# Nanobody substitutions at the β-strand face of a helix-destabilizing protein

The binder covers a surface formed mostly by β-strands on a helix-destabilizing protein from Gammaproteobacteria. Exposed aromatic and aliphatic side chains lie there among charged and hydroxyl-bearing ones. The binder is a nanobody (VHH) that reaches this surface mainly through CDR3.

Target sequence: MIRALVTGTLHNDPQARTSQNGKPFTTGKLKADATENGIVWVSLIGFQETGERLAALKAGQAISISGRAKLTAWLDKAGDPQAGLDVVIDELVTLRPKPKPKTEPAQAGFDDELTI

Starting design: EVQLVESGGGVVQPGRSLRLSCAASGFTFSSYSMHWVRQAPGKGLEWIGNIDHGGTTNYNPSLKSLVTISRDDSTNTLYLQMNSLRAEDTAIYYCARPFEPGISFPLIDLLGYWGKGTLVTVSS

Predicted starting complex, target first:
């Protein structure tokens, strides 16, 4: 199992989805600037509470996410190798949150795993 | 618009091989991972495996030695080769596509479009 922590900006508005069994989840696409390696595209998948938090965001928002990751690789139409990352998120932090009570939110990403 | 049509099911004897096909239309086939899922009588859905848009295959570890998944992007066709079939392989076999292109995680909940399935019965 690979776990990843990625910071980037949402490429599009996340999309709320419903599985065949009626379970809600959210998909999104994160643009991660890998500096010398250019852009890395990260597909985001959120269930339950983290899915609801993802669905409330908009394109262009800067976020940090972590979760179970899967690496993908393919050749594009020109035959050049490409790579991507899929992440089932269990933790999401917005980098420019609106002001709230002075208490810091818990950084208890592992408790979210129990709700998946 | 999205259509997935499985074929190749039927009655086979134990120990034989069978190849299933899934004809896809209504979307850019080459951009999506494609999945096989089965459901045995009285059981839940069991993910068999997938092949992503780059041609990399992933299999359910319990079935890895028995199945091979392939795709032909020129004919928009997904294949499942099953070998050494056993009675417990009796099931309805489904072809499925995720909601989003590029996502290949082996989670049934991510599969947004399903065929009607093809029945495979392994019986002597």
């Amino acid at each position: 199992m690979i776990r990843a922590l990625v910071t980037g900006t949402l490429h599009n508005d996340p999309q709320a989805r419903t599985s065949q069994n009626g379970k809600p989840f959210t998909t999104g696409k994160l643009k991660a600037d890998a500096t010398e390696n250019g852009i890395v595209w990260v597909s985001l998948i959120g269930f339950q509470e983290t899915g609801e938090r993802l669905a409330a965001l908009k394109a262009g928002q800067a976020i940090s996410i972590s979760g179970r990751a899967k690496l993908t690789a393919w050749l594009d139409k020109a035959g050049d190798p490409q790579a991507g990352l899929d992440v089932v998120i269990d933790e999401l932090v917005t980098l420019r949150p609106k002001p709230k009570p002075k208490t810091e939110p818990a950084q208890a990403g592992f408790d979210d795993e129990l709700t998946i | 618009e999205v259509q997935l049509v499985e074929s190749g099911g039927g009655v086979v004897q134990p120990g034989r091989s069978l190849r299933l096909s899934c004809a896809a239309s209504g979307f850019t086939f080459s951009s999506y991972s494609m999945h096989w899922v089965r459901q045995a009588p009285g059981k839940g859905l069991e993910w068999i495996g997938n092949i992503d848009h780059g041609g990399t295959t992933n299999y359910n570890p319990s079935l890895k030695s028995l199945v091979t998944i392939s795709r032909d992007d020129s004919t928009n066709t997904l294949y499942l080769q099953m070998n050494s079939l056993r009675a417990e392989d009796t099931a309805i076999y489904y072809c499925a596509r995720p909601f989003e292109p590029g996502i290949s995680f082996p989670l049934i909940d991510l599969l947004g479009y399903w065929g009607k399935g093809t029945l495979v019965t392994v019986s002597s």

All structures and binding outcomes described here are computational predictions rather than measurements. Numbering is sequential along each chain and follows no antibody scheme. Each trial makes substitutions in the running best, initially the starting design, and is compared with it.

## CDR2 and CDR3 across the strands

Trial 1 makes Gly54→Leu/Phe99→Met. Gly54, in CDR2, grazes target Ala73 and Trp74, while Phe99, in CDR3, rests against target Arg17 and Phe25. The variant underperforms in silico and has no reliable pose. Methionine may replace the flat ring poorly, but the two substitutions cannot be judged separately.

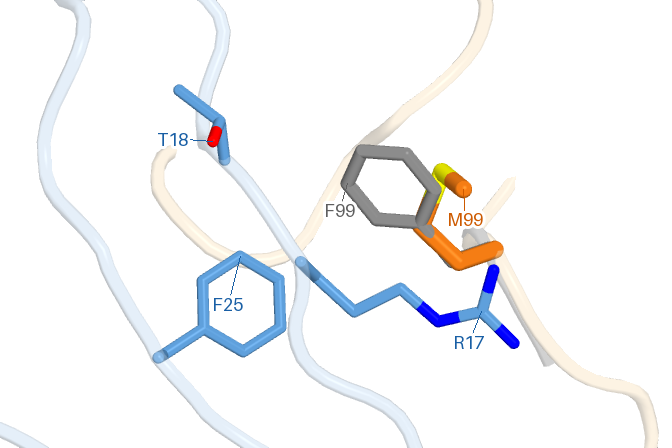
Phe99→Met, laid onto the earlier design's pose, with the old side chain gray, the new one orange and target Arg17, Thr18 and Phe25 blue. The close-ups each come from a single predicted structure, whose polar contacts are dashed; the text follows the consensus of the predictions, so the two can differ.

Trial 2 makes Phe99→Tyr/Ser104→Ile, altering the same ring and a serine that hydrogen-bonds to target Lys70 and, through backbone, to target Asp86. The pair comes out far behind in the prediction. The complex is uncertain, and either the added hydroxyl at 99 or the lost one at 104 could be responsible.

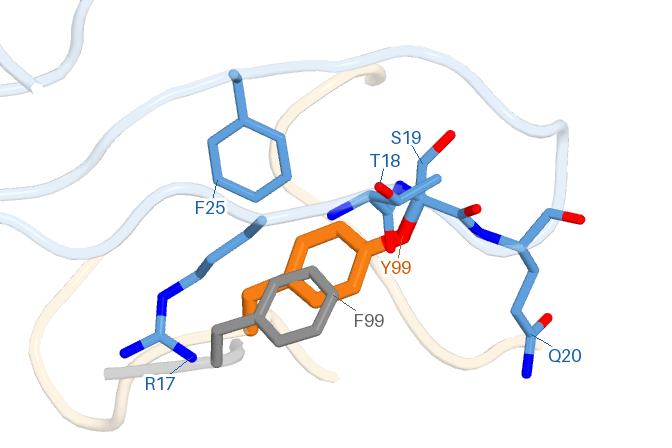
Phe99→Tyr beside target Arg17, Gln20 and Phe25.

Trial 3, Ile103→Asn, replaces a CDR3 residue lying against target Ser43 and Ile45. It is predicted to weaken binding greatly. No dependable placement emerges, but a polar amide would plausibly be costly to bury where a hydrocarbon sits.

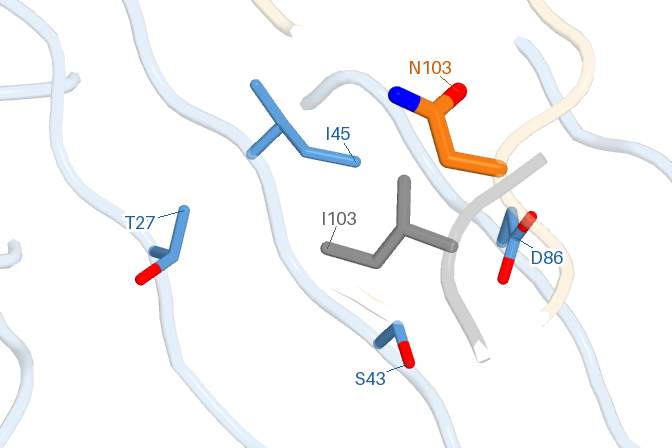
Ile103→Asn with target Thr27, Ser43, Ile45 and Asp86.

Trial 4, Asp109→Met, changes a CDR3 residue that touches target Ser19. The variant scores below the running best. Its contacts cannot be assigned, although losing a negative charge may be unfavorable on a surface with several basic residues.

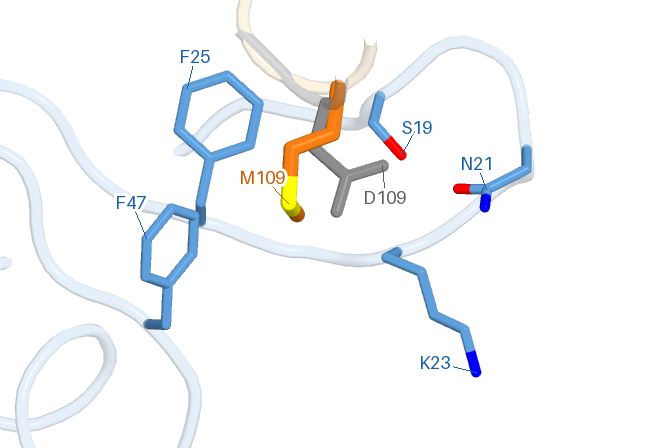
Asp109→Met near target Ser19, Lys23 and Phe47.

Trial 5 combines Thr56→Leu/Leu110→Phe. Thr56, in CDR2, makes no consistent contact, whereas Leu110, in CDR3, sits against target Phe25 and Ile45. The variant is expected to be a much weaker binder. Its pose is unresolved. Crowding by the larger ring is possible, but position 56 may also contribute.

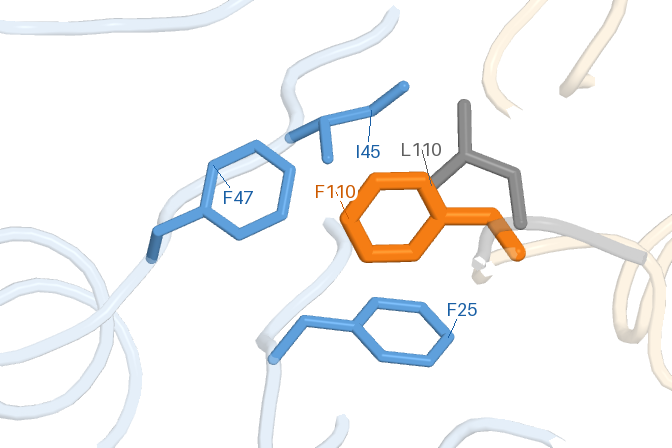
Leu110→Phe with target Phe25, Ile45 and Phe47.

Trial 6 makes Glu100→Leu. This CDR3 glutamate forms a salt bridge with target Arg17 and both touches and hydrogen-bonds to target Thr27. The variant scores far below the running best and cannot be placed reliably. Leucine's side chain can make neither polar interaction, which probably explains the loss.

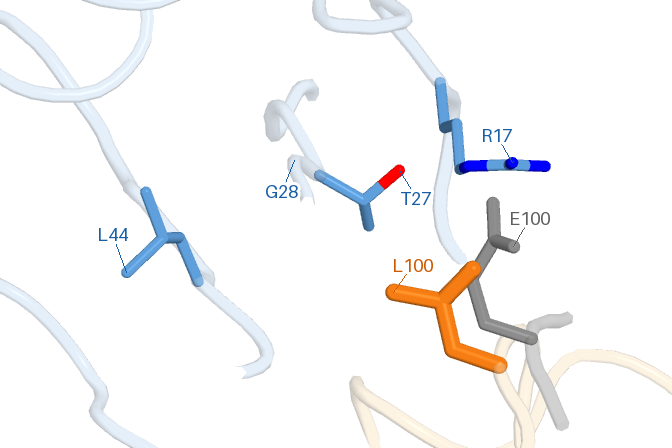
Glu100→Leu beside target Arg17 and Thr27.

Trial 7, Phe99→Asp/Ser104→Leu, changes the ring against target Arg17 and Phe25 and the serine bonded to target Lys70 and Asp86. It underperforms in silico by a wide margin, with no trustworthy structure. Any attraction between the aspartate and target Arg17 appears insufficient to offset the combined changes.

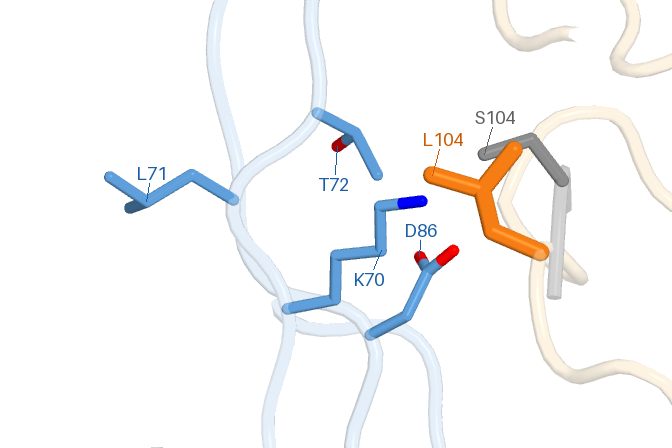
Ser104→Leu with target Lys70, Thr72 and Asp86.

Trial 8, Ile103→Trp, enlarges the side chain facing target Ser43 and Ile45. The variant comes out behind in the prediction, though by less than the asparagine variant. Its geometry is uncertain, but tryptophan may retain some useful hydrophobic surface while fitting less well than isoleucine.

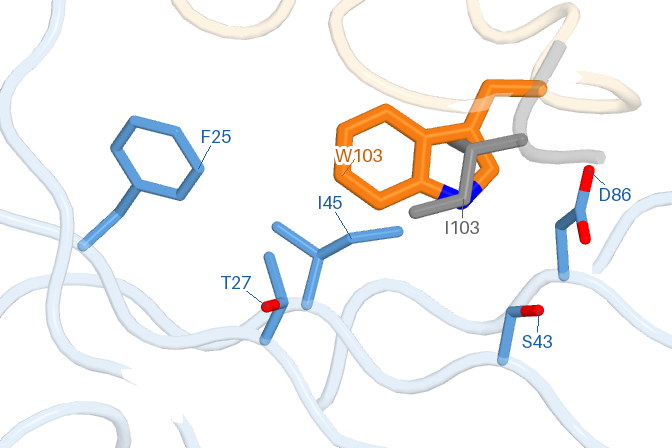
Ile103→Trp among target Phe25, Thr27, Ser43 and Ile45.

## The middle of CDR3 and the patch around target Val88

Trial 9 applies Phe105→Tyr to the starting design, still the running best. Phe105 lies against target Ile45, Arg68, Ala69, Lys70, Asp86, Val87 and Val88. The substitution is predicted to strengthen binding greatly and is carried forward. Tyrosine keeps these contacts except Val87 and adds a backbone hydrogen bond with target Asp86. Elsewhere, binder Asp109 gains contact with target Phe47, and binder Ile103 loses target Ile45. The new hydroxyl has no evident hydrogen-bond partner on the target, so the benefit may come from a reseating of the loop.

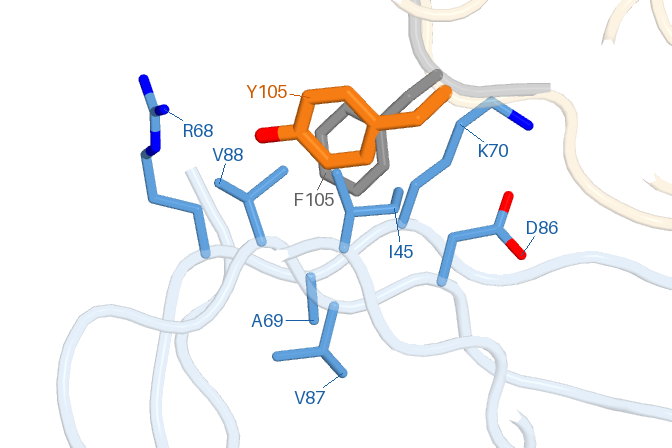
Phe105→Tyr with target Ile45, Arg68, Lys70, Asp86 and Val88.

Trial 10, Tyr105→Leu, puts an aliphatic side chain on that same patch. It scores far below the running best. Leucine still reaches target Ile45, Lys70 and Asp86, but loses Arg68, Ala69, Val88 and the backbone hydrogen bond. The contact changes at binder Ile103 and Asp109 also reverse. A ring seems necessary to span the patch.

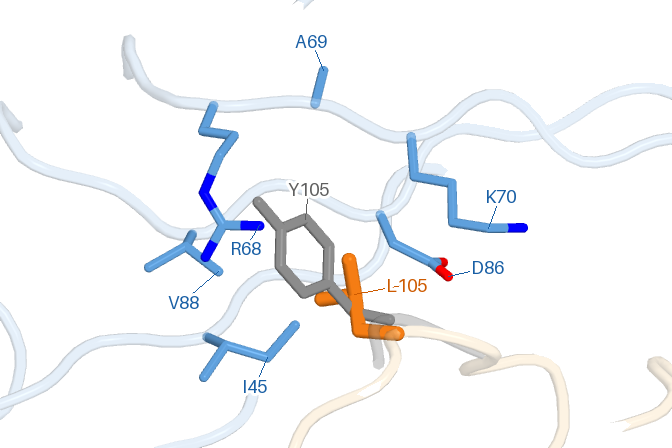
Tyr105→Leu with target Ile45, Arg68, Lys70, Asp86 and Val88.

## CDR3 around target Ile45 and Phe47

Trial 11, Leu110→Tyr, replaces the leucine resting on target Phe25 and Ile45. The variant is expected to be a much weaker binder, and its pose is unreliable. Together with the phenylalanine variant in trial 5, this single substitution suggests that the space suits leucine better than a rigid aromatic ring.

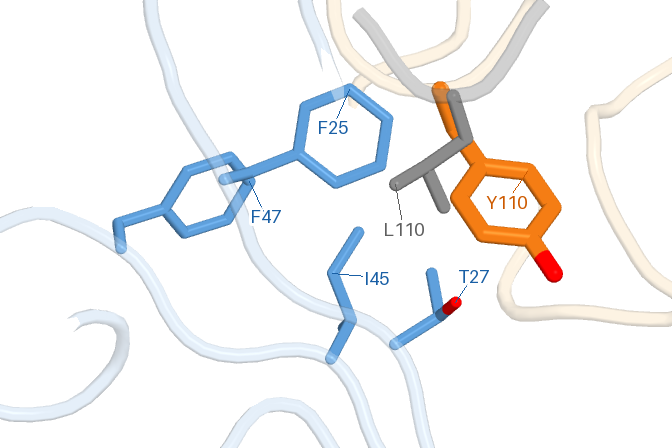
Leu110→Tyr beside target Phe25, Thr27, Ile45 and Phe47.

Trial 12 makes Asp109→Pro. In the running best, the aspartate touches target Ser19 and Phe47 and forms a salt bridge with target Lys23. The variant comes out far behind in the prediction, without a settled pose. Like methionine, proline removes the charge, and its constrained backbone may also distort the loop.

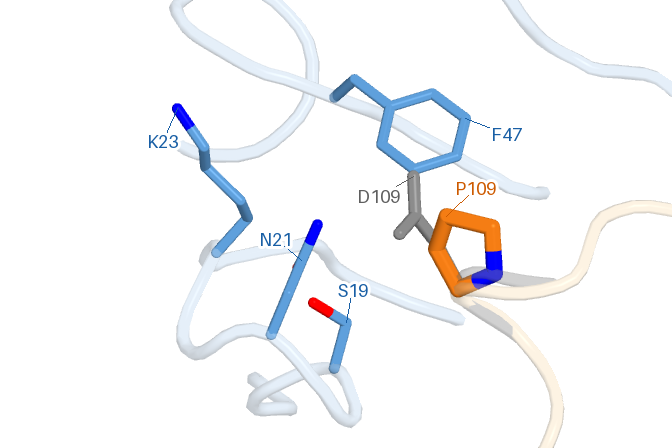
Asp109→Pro near target Ser19, Asn21, Lys23 and Phe47.

Trial 13, Ile103→Ala, shortens a side chain whose remaining partner is target Ser43. It is predicted to weaken binding sharply, and no clear complex results. That contact alone hardly explains so large an effect, so isoleucine may also support the shape of CDR3.

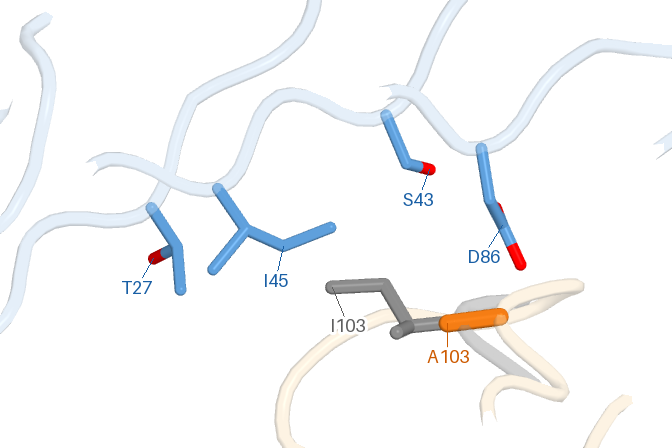
Ile103→Ala with target Thr27, Ser43, Ile45 and Asp86.

## Target Trp74 and the neighboring strands

Trial 14 makes Thr56→Ser/Gly102→Tyr. Thr56 has no steady partner, and Gly102, in CDR3, only brushes target Thr72 and Asp86. The variant outperforms the running best in silico, and both substitutions are carried forward. Tyr102 lies against target Trp74, binder Pro106 gains contact with target Lys70, and Ser56 still has no steady partner. Aromatic packing is a plausible reason, although neither substitution is tested alone.

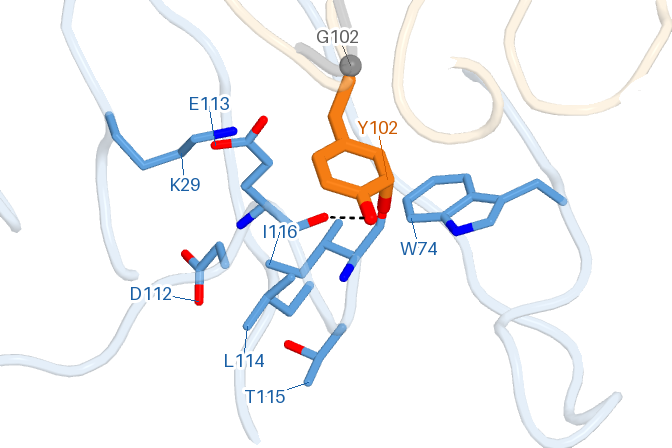
Gly102→Tyr with target Lys29, Trp74 and Asp112 through Ile116.

Trial 15 makes Tyr105→Asn/Leu107→Ile. Tyr105 covers the patch that includes target Ile45, Arg68 and Val88, and Leu107 leans on target Phe47. The pair scores far below the running best and cannot be positioned with confidence. A cost from losing the ring would agree with trial 10, but the altered branching at 107 may matter too.

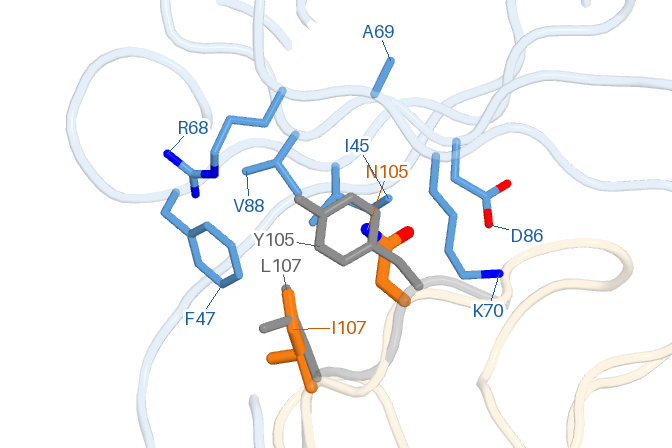
Tyr105→Asn/Leu107→Ile with target Ile45, Phe47, Arg68 and Val88.

Trial 16, Phe99→Ala, removes the ring lying against target Arg17 and Phe25. The variant is expected to be a far weaker binder. Alanine still touches target Arg17 but no longer reaches Phe25, and binder Ile103 loses target Ser43. The ring probably both supplies aromatic packing and helps seat the adjoining loop.

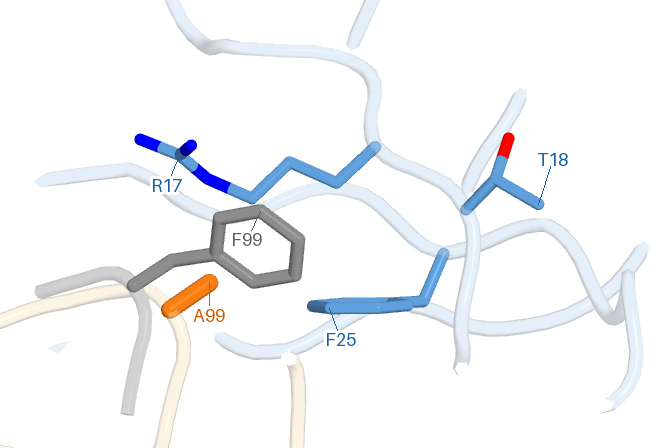
Phe99→Ala beside target Arg17, Thr18 and Phe25.

Trial 17 makes Ser104→Met. The serine now hydrogen-bonds to target Lys70, Thr72 and Asp86, with a backbone bond to Asp86 as well. The variant underperforms heavily in silico, leaving its contacts undetermined. Methionine, like the isoleucine and leucine tried here, adds bulk and lacks the hydroxyl that this polar cluster appears to favor.

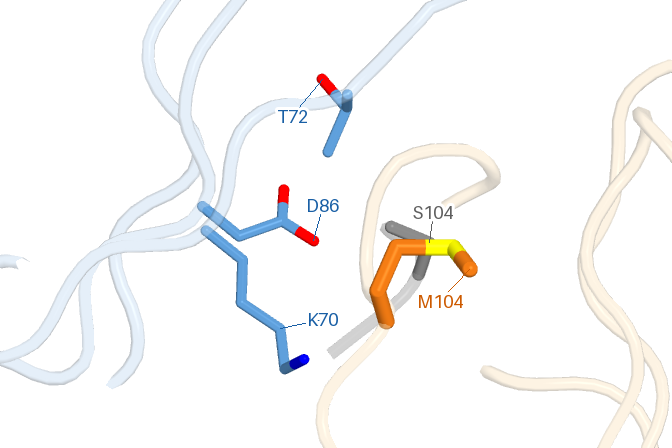
Ser104→Met with target Lys70, Thr72 and Asp86.

Trial 18, Pro101→Asn, changes a CDR3 residue in marginal contact with target Lys29. It comes out about level in the prediction and is not carried forward. Asn101 makes a backbone hydrogen bond with target Lys29, whose benefit may be small or offset by greater loop flexibility.

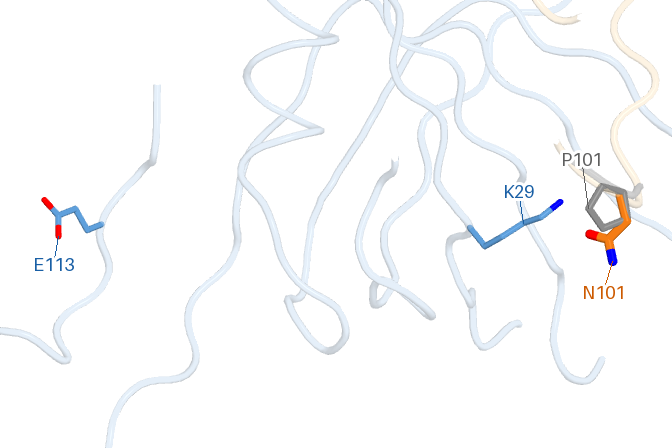
Pro101→Asn near target Lys29 and Glu113.

## The interface as a whole

The best design overall is the variant from trial 14. It differs from the start by Thr56→Ser/Gly102→Tyr/Phe105→Tyr and is expected to be a much stronger binder, with a confidently modelled interface.

Final design: EVQLVESGGGVVQPGRSLRLSCAASGFTFSSYSMHWVRQAPGKGLEWIGNIDHGGSTNYNPSLKSLVTISRDDSTNTLYLQMNSLRAEDTAIYYCARPFEPYISYPLIDLLGYWGKGTLVTVSS

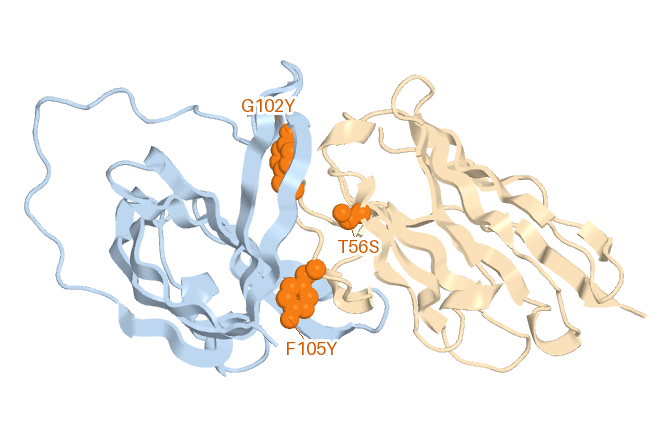
The whole final complex, with the target pale blue, the binder pale orange and the side chains that differ from the start as orange spheres.

The predictions favor a CDR3 that lays aromatic rings across this surface. Tyrosine is preferred at binder position 105, on the patch around target Ile45, Arg68 and Val88, and phenylalanine at 99, against target Arg17 and Phe25. Tyrosine at 102, facing target Trp74, also appears useful, though the evidence comes from a paired substitution. Among these rings, medium-sized aliphatic side chains fare best at 103 (isoleucine) and 110 (leucine).

The predictions also favor matching the target's polar groups, with binder Glu100 opposite target Arg17 and Thr27, binder Asp109 opposite target Lys23, and the small hydroxyl of binder Ser104 among target Lys70, Thr72 and Asp86. Binder position 101 accepts either proline or asparagine. The changes to avoid in the binder are removing the ring at 99 or 105, putting an aromatic residue at 103 or 110, making 103 small or polar, and placing nonpolar side chains at 100, 104 or 109.